Substitutions in a minibinder against serine--tRNA ligase

The target is serine--tRNA ligase from Methanobacteriaceae, possibly a single domain of it.

Target sequence: MNLKDYLLLIEEISSIDLEANSIADSRRILAELNERERILNELKKSIKSDIKHVERNFLEKRRKINQDYANGRSPGIVSRVRGKSKVKELKKLEVEHVTTVQSYQEVKYMIDDLLLQVMDAKKPLNNYIKTRLGGF

Starting binder: MRRLRVDPERLIAILESMRDAGAFRDDDGEPNPEKFERFADRILRLLRRVDPDGEMVREFLRLFDERFRR

This is the structural model for those sequences.
């Protein structure tokens, strides 16, 4: 799943009115929150898997850069120039690596925060139902 | 009114990281400002749906101008 897909799903999940004026409202909203919790838990698994996939891809790209420069053996001056090109390519890759992982990590933080908000939103709804029905 | 909240600072960080990682390029591989702006507009619409006071939208737009200059 790409970052655009995550953000669109987060928009849909965030679009809920939590105002409850009756036991019936509270039960309906709880059902909607339970479904959102289920989806957020699936997204939490999905984003962790996508981060791992991103990490593996960058490790493989690094291995290919190292391998390509090792296979092009040249002594003396050419070896120094080729080594500087390798450093430049590795630095470019590392920037791409860090920025890509950071974007997925920010999405992961949003998913985790929404999950906490969903779980917290259930508490007053459950308490309202218990109070109106005389339970503890 | 009780609503789920989305952090504007985090949305801006995601937009910046996606752009820096090359997410908004055309078929030729060149940066495409229209793709970036269209996606930022989708994010802004997300904020408006969950921002009855307009506070998150104003903060998003302030951060957007500061980070991207438009």
């Amino acid at each position: 799943m790409n970052l655009k897909d995550y953000l669109l799903l987060i928009e849909e999940i965030s679009s809920i009115d939590l105002e409850a004026n009756s036991i019936a409202d509270s039960r309906r909203i709880l059902a909607e929150l339970n479904e959102r919790e289920r989806i957020l838990n699936e997204l939490k698994k999905s984003i962790k898997s996508d981060i791992k996939h991103v990490e593996r891809n960058f490790l493989e790209k690094r291995r290919k850069i190292n391998q390509d420069y090792a296979n092009g053996r040249s002594p003396g001056i050419v070896s120094r120039v080729r080594g500087k090109s390798k450093v430049k390519e590795l630095k470019k890759l590392e920037v791409e690596h860090v920025t890509t992982v950071q974007s997925y990590q920010e999405v992961k933080y949003m998913i985790d925060d929404l999950l906490l908000q969903v779980m917290d939103a259930k508490k007053p709804l459950n308490n309202y139902i218990k109070t109106r029905l005389g339970g503890f | 009114m009780r609503r789920l909240r989305v952090d504007p600072e985090r949305l801006i960080a995601i937009l910046e990281s996606m752009r820096d990682a090359g997410a908004f390029r055309d078929d030729d591989g060149e940066p495409n400002p229209e793709k970036f702006e269209r996606f930022a507009d989708r994010i802004l619409r997300l904020l408006r749906r969950v921002d009855p006071d307009g506070e998150m939208v104003r903060e998003f737009l302030r951060l957007f101008d500061e980070r991207f200059r438009r």

All structures and binding changes here are computed predictions, not measurements.

1. Problem: The starting binder is the first parent. Its L11, in helix 1, rests against target M110. Is L11E predicted to be harmful or helpful? Solution: Very harmful, apparently. The model cannot place this design on the target with confidence. A likely reason is that a charged carboxylate is costly to bury beside a nonpolar methionine.

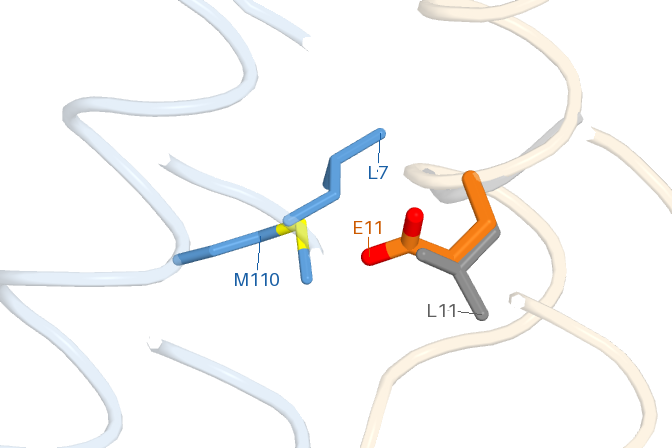
L11E is overlaid on the parent's pose near target L7 and M110, with the old side chain gray, the new one orange and target residues blue. Here and below, any dashes link polar atoms that lie close in one sampled model; a bond that most other predictions lack is treated as absent in the text.

2. Problem: Binder R10, in helix 1, forms a salt bridge with target E106 and lies against Y109 and M110. Does R10K damage the modelled interface? Solution: Yes, binding likely suffers, and no reliable pose emerges. Lysine keeps the positive charge, so the site may depend on arginine's longer reach and flat, hydrogen-bonding tip.

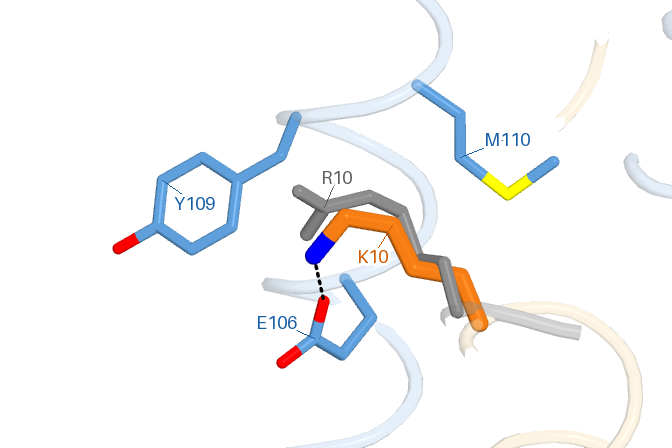
R10K is shown with target E106, Y109 and M110.

3. Problem: Binder L4, in the N-terminal loop, nestles among target S14, I16, Q117 and V118. Which label fits the prediction for L4M: beneficial, detrimental or neutral? Solution: Detrimental. Methionine keeps those neighbors and adds target L114, while binder F24 loses touch with target K4. Branched leucine may fit this hollow more snugly than a flexible chain does.

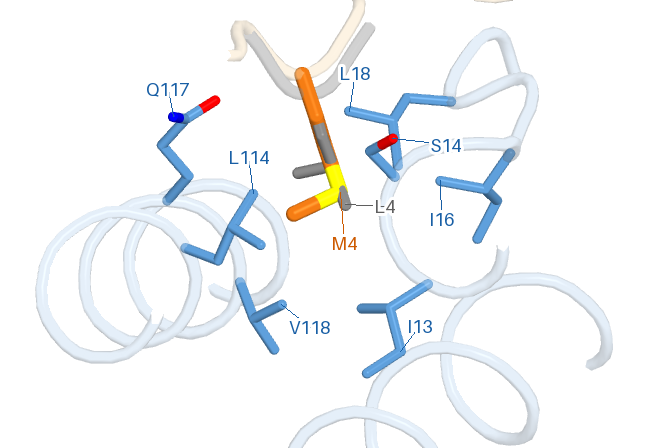
L4M is shown among target S14, I16, L114, Q117 and V118.

4. Problem: Binder R3, in the same loop, only grazes target I16, L18 and Q117. How does R3H compare with the parent in predicted affinity? Solution: It matches the parent closely, and the parent stays. Histidine brushes the same residues just as lightly, suggesting that this side chain contributes little. Elsewhere, binder R49 gains a salt bridge to target E12, and binder L4 slips off target V118.

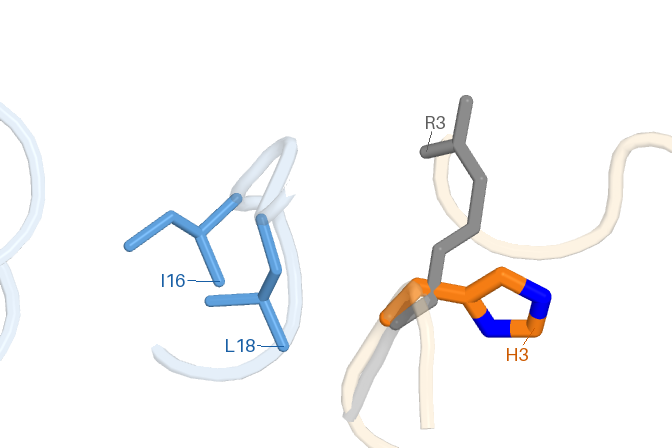
R3H is shown beside target I16 and L18.

5. Problem: Binder L11 touches target M110, and binder L46, in helix 2, leans on target E11. Is L11D+L46R predicted to bind worse than the parent? Solution: Yes, worse, and its placement is uncertain. Arginine might in principle pair with target E11, but aspartate again puts a negative charge beside target M110. That echoes L11E, although the two substitutions cannot be judged separately here.

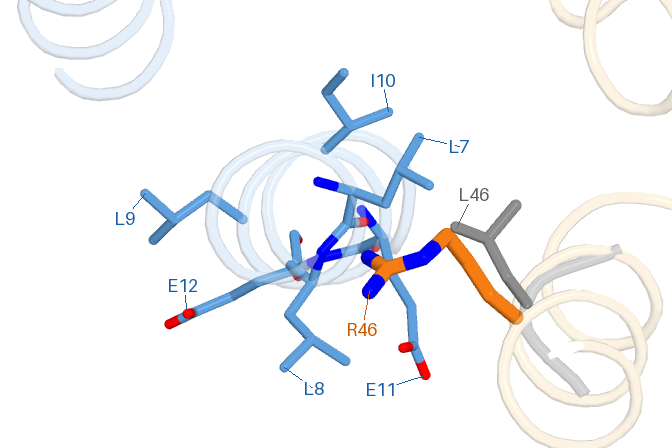
L46R is overlaid on the parent's pose near target L7, L8, E11 and E12.

6. Problem: Binder M18, in helix 1, presses on target L3 and K4, while binder A23, in the following loop, skims target K4. Would M18A+A23S be expected to bind more weakly or more strongly? Solution: More strongly, most likely, and this design becomes the parent. The alanine just brushes target L3 and S103, and the serine makes no lasting contact. Binder S17 now reaches target Q102, and binder A21 meets target T99 and T100, while binder I14 and F24 let go of target L7 and K4, respectively. Removing bulk may let helix 1 settle closer, but neither substitution is tested alone.

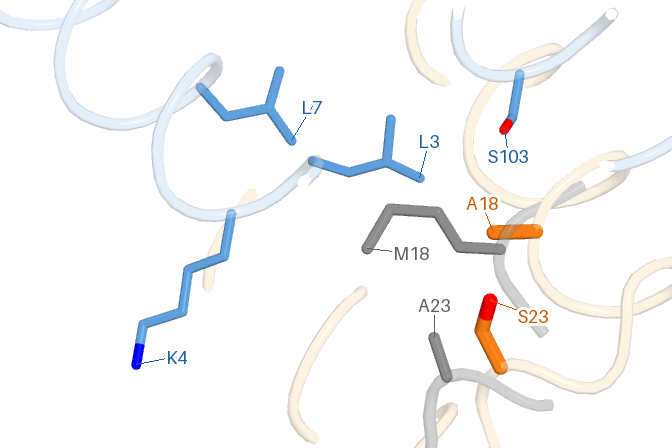
M18A+A23S is shown with target L3, K4, L7 and S103.

7. Problem: Binder I14, in helix 1, sits against target E106 and V107. Is I14V harmful or helpful to predicted binding? Solution: Harmful, apparently. Valine keeps both neighbors and also touches target L7, so the contacts do not explain the loss. Being one carbon smaller, it may fill the space less completely.

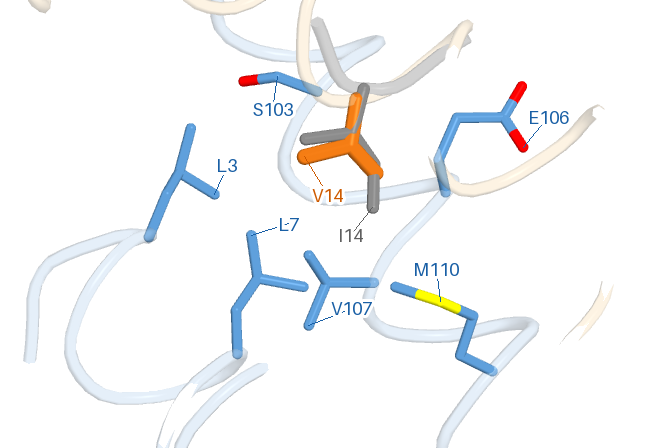
I14V is shown with target L7, E106, V107 and M110.

8. Problem: Binder R3 lightly touches target D17, L18 and Q117, while binder L4 is surrounded by target I13, S14, I16, L114, Q117 and V118. Does R3Y+L4K damage the modelled interface? Solution: Yes, binding likely suffers badly, and the model finds no dependable pose. Lysine in a largely nonpolar hollow is the natural suspect, given that position 3 tolerates histidine, but the tyrosine may share the blame.

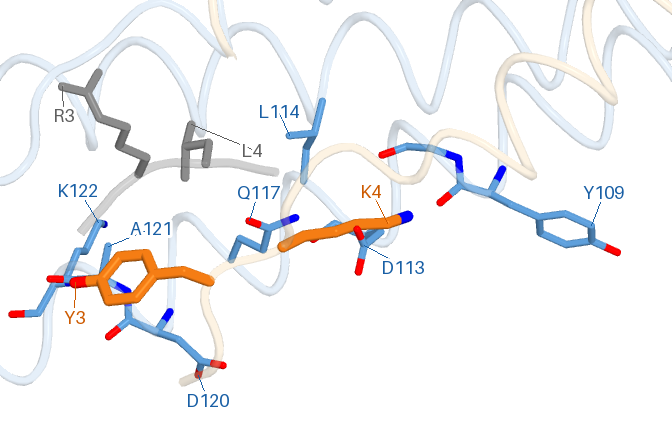
R3Y+L4K is overlaid on the parent's pose near target M110, D113, L114 and Q117.

9. Problem: Binder S17, in helix 1, lies against target Q102 and S103, and binder L46 against target L7 and E11. Is the predicted effect of S17E+L46Y beneficial, detrimental or neutral? Solution: Strongly detrimental, with no trustworthy placement. Both new side chains are larger and could crowd the interface, and the glutamate may also be repelled by nearby target E106. Either or both could be responsible.

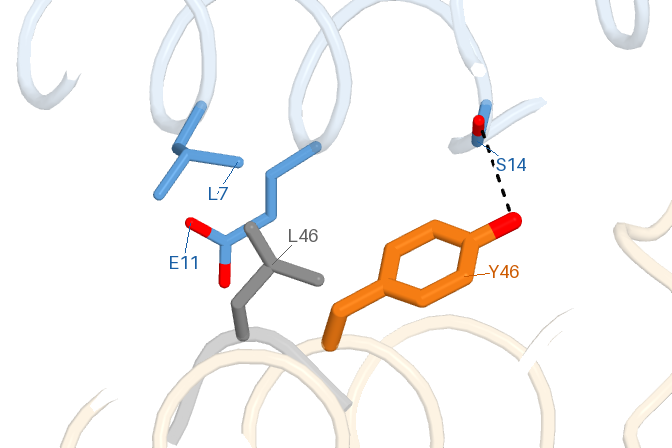
L46Y is shown with target L7, E11 and S14.

10. Problem: Binder L46 still contacts target L7 and E11. How does L46I compare with the parent in computed affinity? Solution: The two are about level, so leucine stays. Isoleucine touches the same two residues, suggesting that a nonpolar side chain of this size serves equally well wherever it branches.

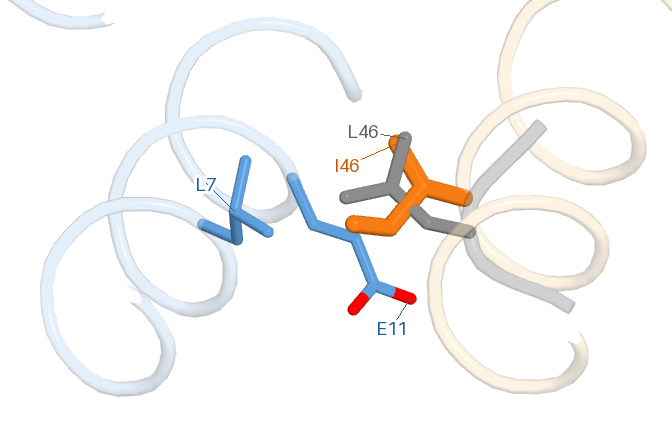
L46I is shown with target L7 and E11.

11. Problem: At that same spot against target L7 and E11, is L46M predicted to bind worse than the parent? Solution: No, better, and it is carried forward. Methionine keeps only the contact with target E11, and binder R49 gains a salt bridge to target E12. That bridge also appears with R3H without benefit, so it is an incomplete explanation. An unbranched, flexible chain may lie more comfortably along the glutamate's carbon stem.

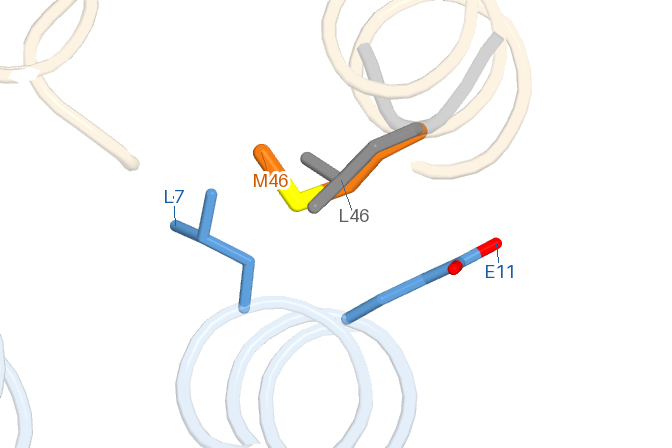
L46M is shown with target L7 and E11.

12. Problem: Binder R42, in helix 2, rests on target K4, bringing two positive charges close. Would R42L be expected to bind more weakly or more strongly? Solution: Probably neither, and arginine remains. Leucine keeps the contact without the like charge, but the salt bridge from binder R49 to target E12 disappears. The effects may cancel, or water may already screen the repulsion.

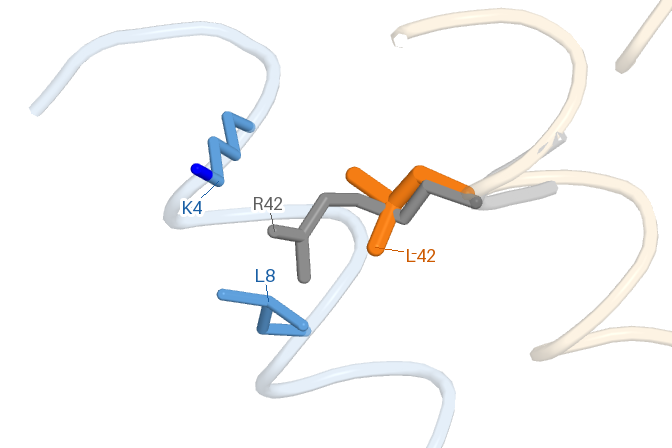
R42L is shown with target K4 and L8.

13. Problem: Binder R58, in helix 3, has no persistent contact with the target. Is R58D predicted to be harmful or helpful? Solution: Neither, apparently, and the parent is unchanged. Aspartate also stays clear of the target, which probably explains why reversing the charge matters so little.

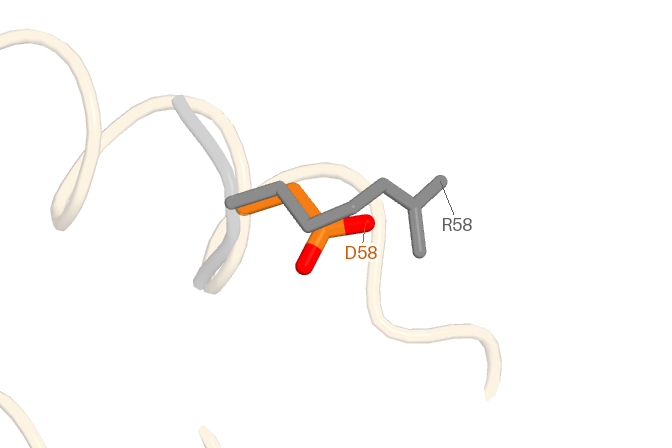
R58D is shown with no target residue close enough to draw.

14. Problem: Binder R10 pairs with target E106 and lies against Y109 and M110. Does R10L damage the modelled interface? Solution: Yes, binding likely suffers. Leucine still touches target Y109 and M110 but cannot form the salt bridge. Target E106 instead hydrogen-bonds with binder S17 and the backbone of binder I14, while binder R49 loses its links to target E12 and S15. Taken with R10K, this suggests that arginine supplies both charge pairing and shape.

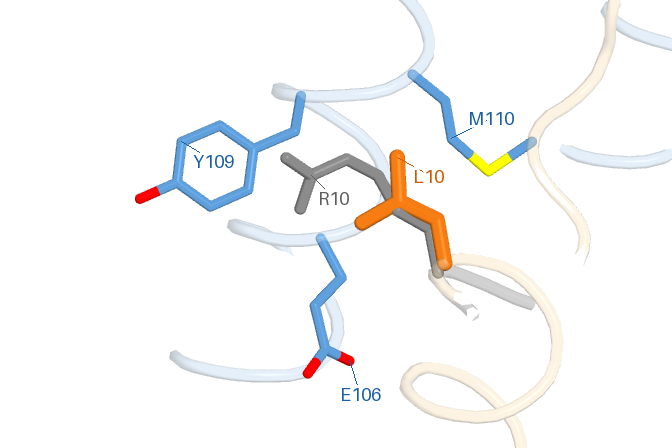
R10L is shown with target E106, Y109 and M110.

15. Problem: In helix 2, binder R49 forms salt bridges with target E11 and E12 and a hydrogen bond with S15, while binder V50 touches target S14. Is R49N+V50Y computed to be beneficial, detrimental or neutral? Solution: Detrimental. Asparagine makes no stable contact, and tyrosine lies on target S15, I16 and D17 instead of S14. Binder helix 1 gains contacts with target L3 and L7 but loses others with Q102, S103 and E106. Lost charge pairing, the bulky ring or both may be the cause.

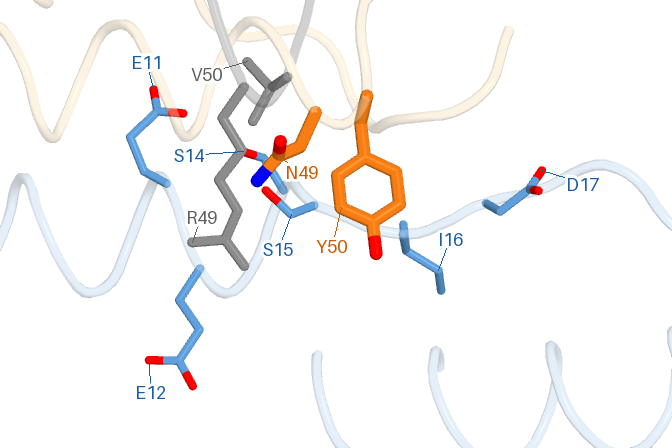
R49N+V50Y is shown with target E11, E12 and S14 through D17.

16. Problem: The backbone of binder loop residue R5 hydrogen-bonds to target Q117, and binder L11 rests on target M110. How does R5N+L11V compare with the parent in predicted affinity? Solution: It falls short. Asparagine preserves the backbone bond, but valine only grazes target L7, E11 and M110. Helix 1 again trades contacts with target Q102, S103 and E106 for ones with L3 and L7. Valine's short reach is the likelier cause, though it is not isolated.

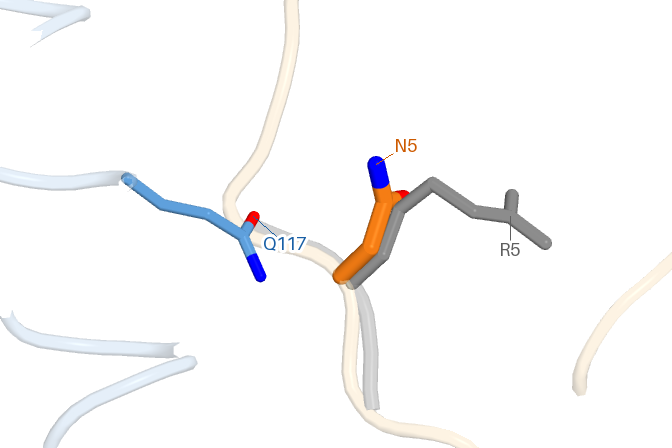
R5N is shown with target Q117.

17. Problem: Binder V50 touches target S14. Is V50I predicted to bind worse than the parent? Solution: No, better, and it is kept. Isoleucine stays on target S14, and binder I14 gains contact with target M110. One extra carbon may improve the fit without the displacement seen in the design containing tyrosine.

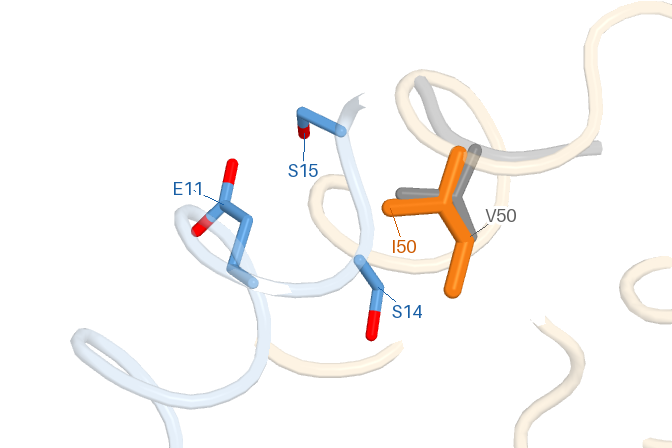
V50I is shown with target E11, S14 and S15.

The best design is M18A+A23S+L46M+V50I. It has a confidently modelled interface and is predicted to bind far better than the starting binder.

Final binder: MRRLRVDPERLIAILESARDAGSFRDDDGEPNPEKFERFADRILRMLRRIDPDGEMVREFLRLFDERFRR

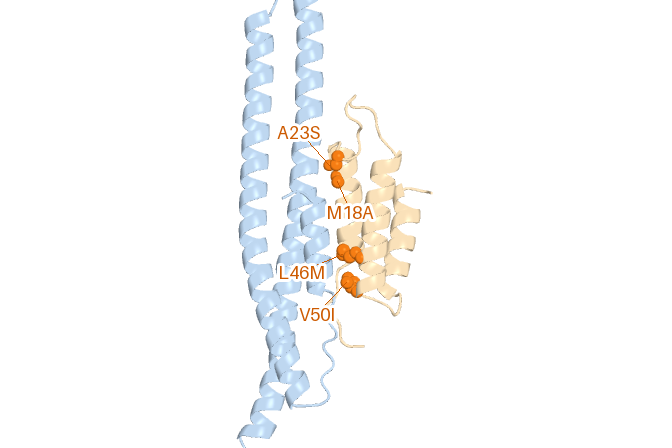
The final complex has the target in pale blue, the binder in pale orange and the side chains that differ from the start as orange spheres.

In the binder's N-terminal loop, the predictions favor leucine at position 4, tucked among target I16, L114 and V118. The backbones of binder R2 and R5 hydrogen-bond to target L18 and Q117, respectively.

In helix 1, they favor arginine at 10 to pair with target E106, and leucine at 11 and isoleucine at 14 against target M110. Small residues at binder positions 17, 18 and 21 appear to suit the approach to target T99 through S103, though the evidence comes from paired substitutions and modelled contacts.

In helix 2, they favor methionine at 46 against target E11 and isoleucine at 50 against target S14. Binder R49 pairs with target E11 and E12, and binder F39 and I43, both untested, cover target L7. Binder positions 3, 42 and 58 each tolerate a replacement.

The predictions argue against charge at binder positions 4 and 11, smaller side chains at 11 and 14, and replacing R10. Aromatic rings at 46 or 50, glutamate at 17 and loss of R49 are also suspect, though each is tried only alongside another substitution.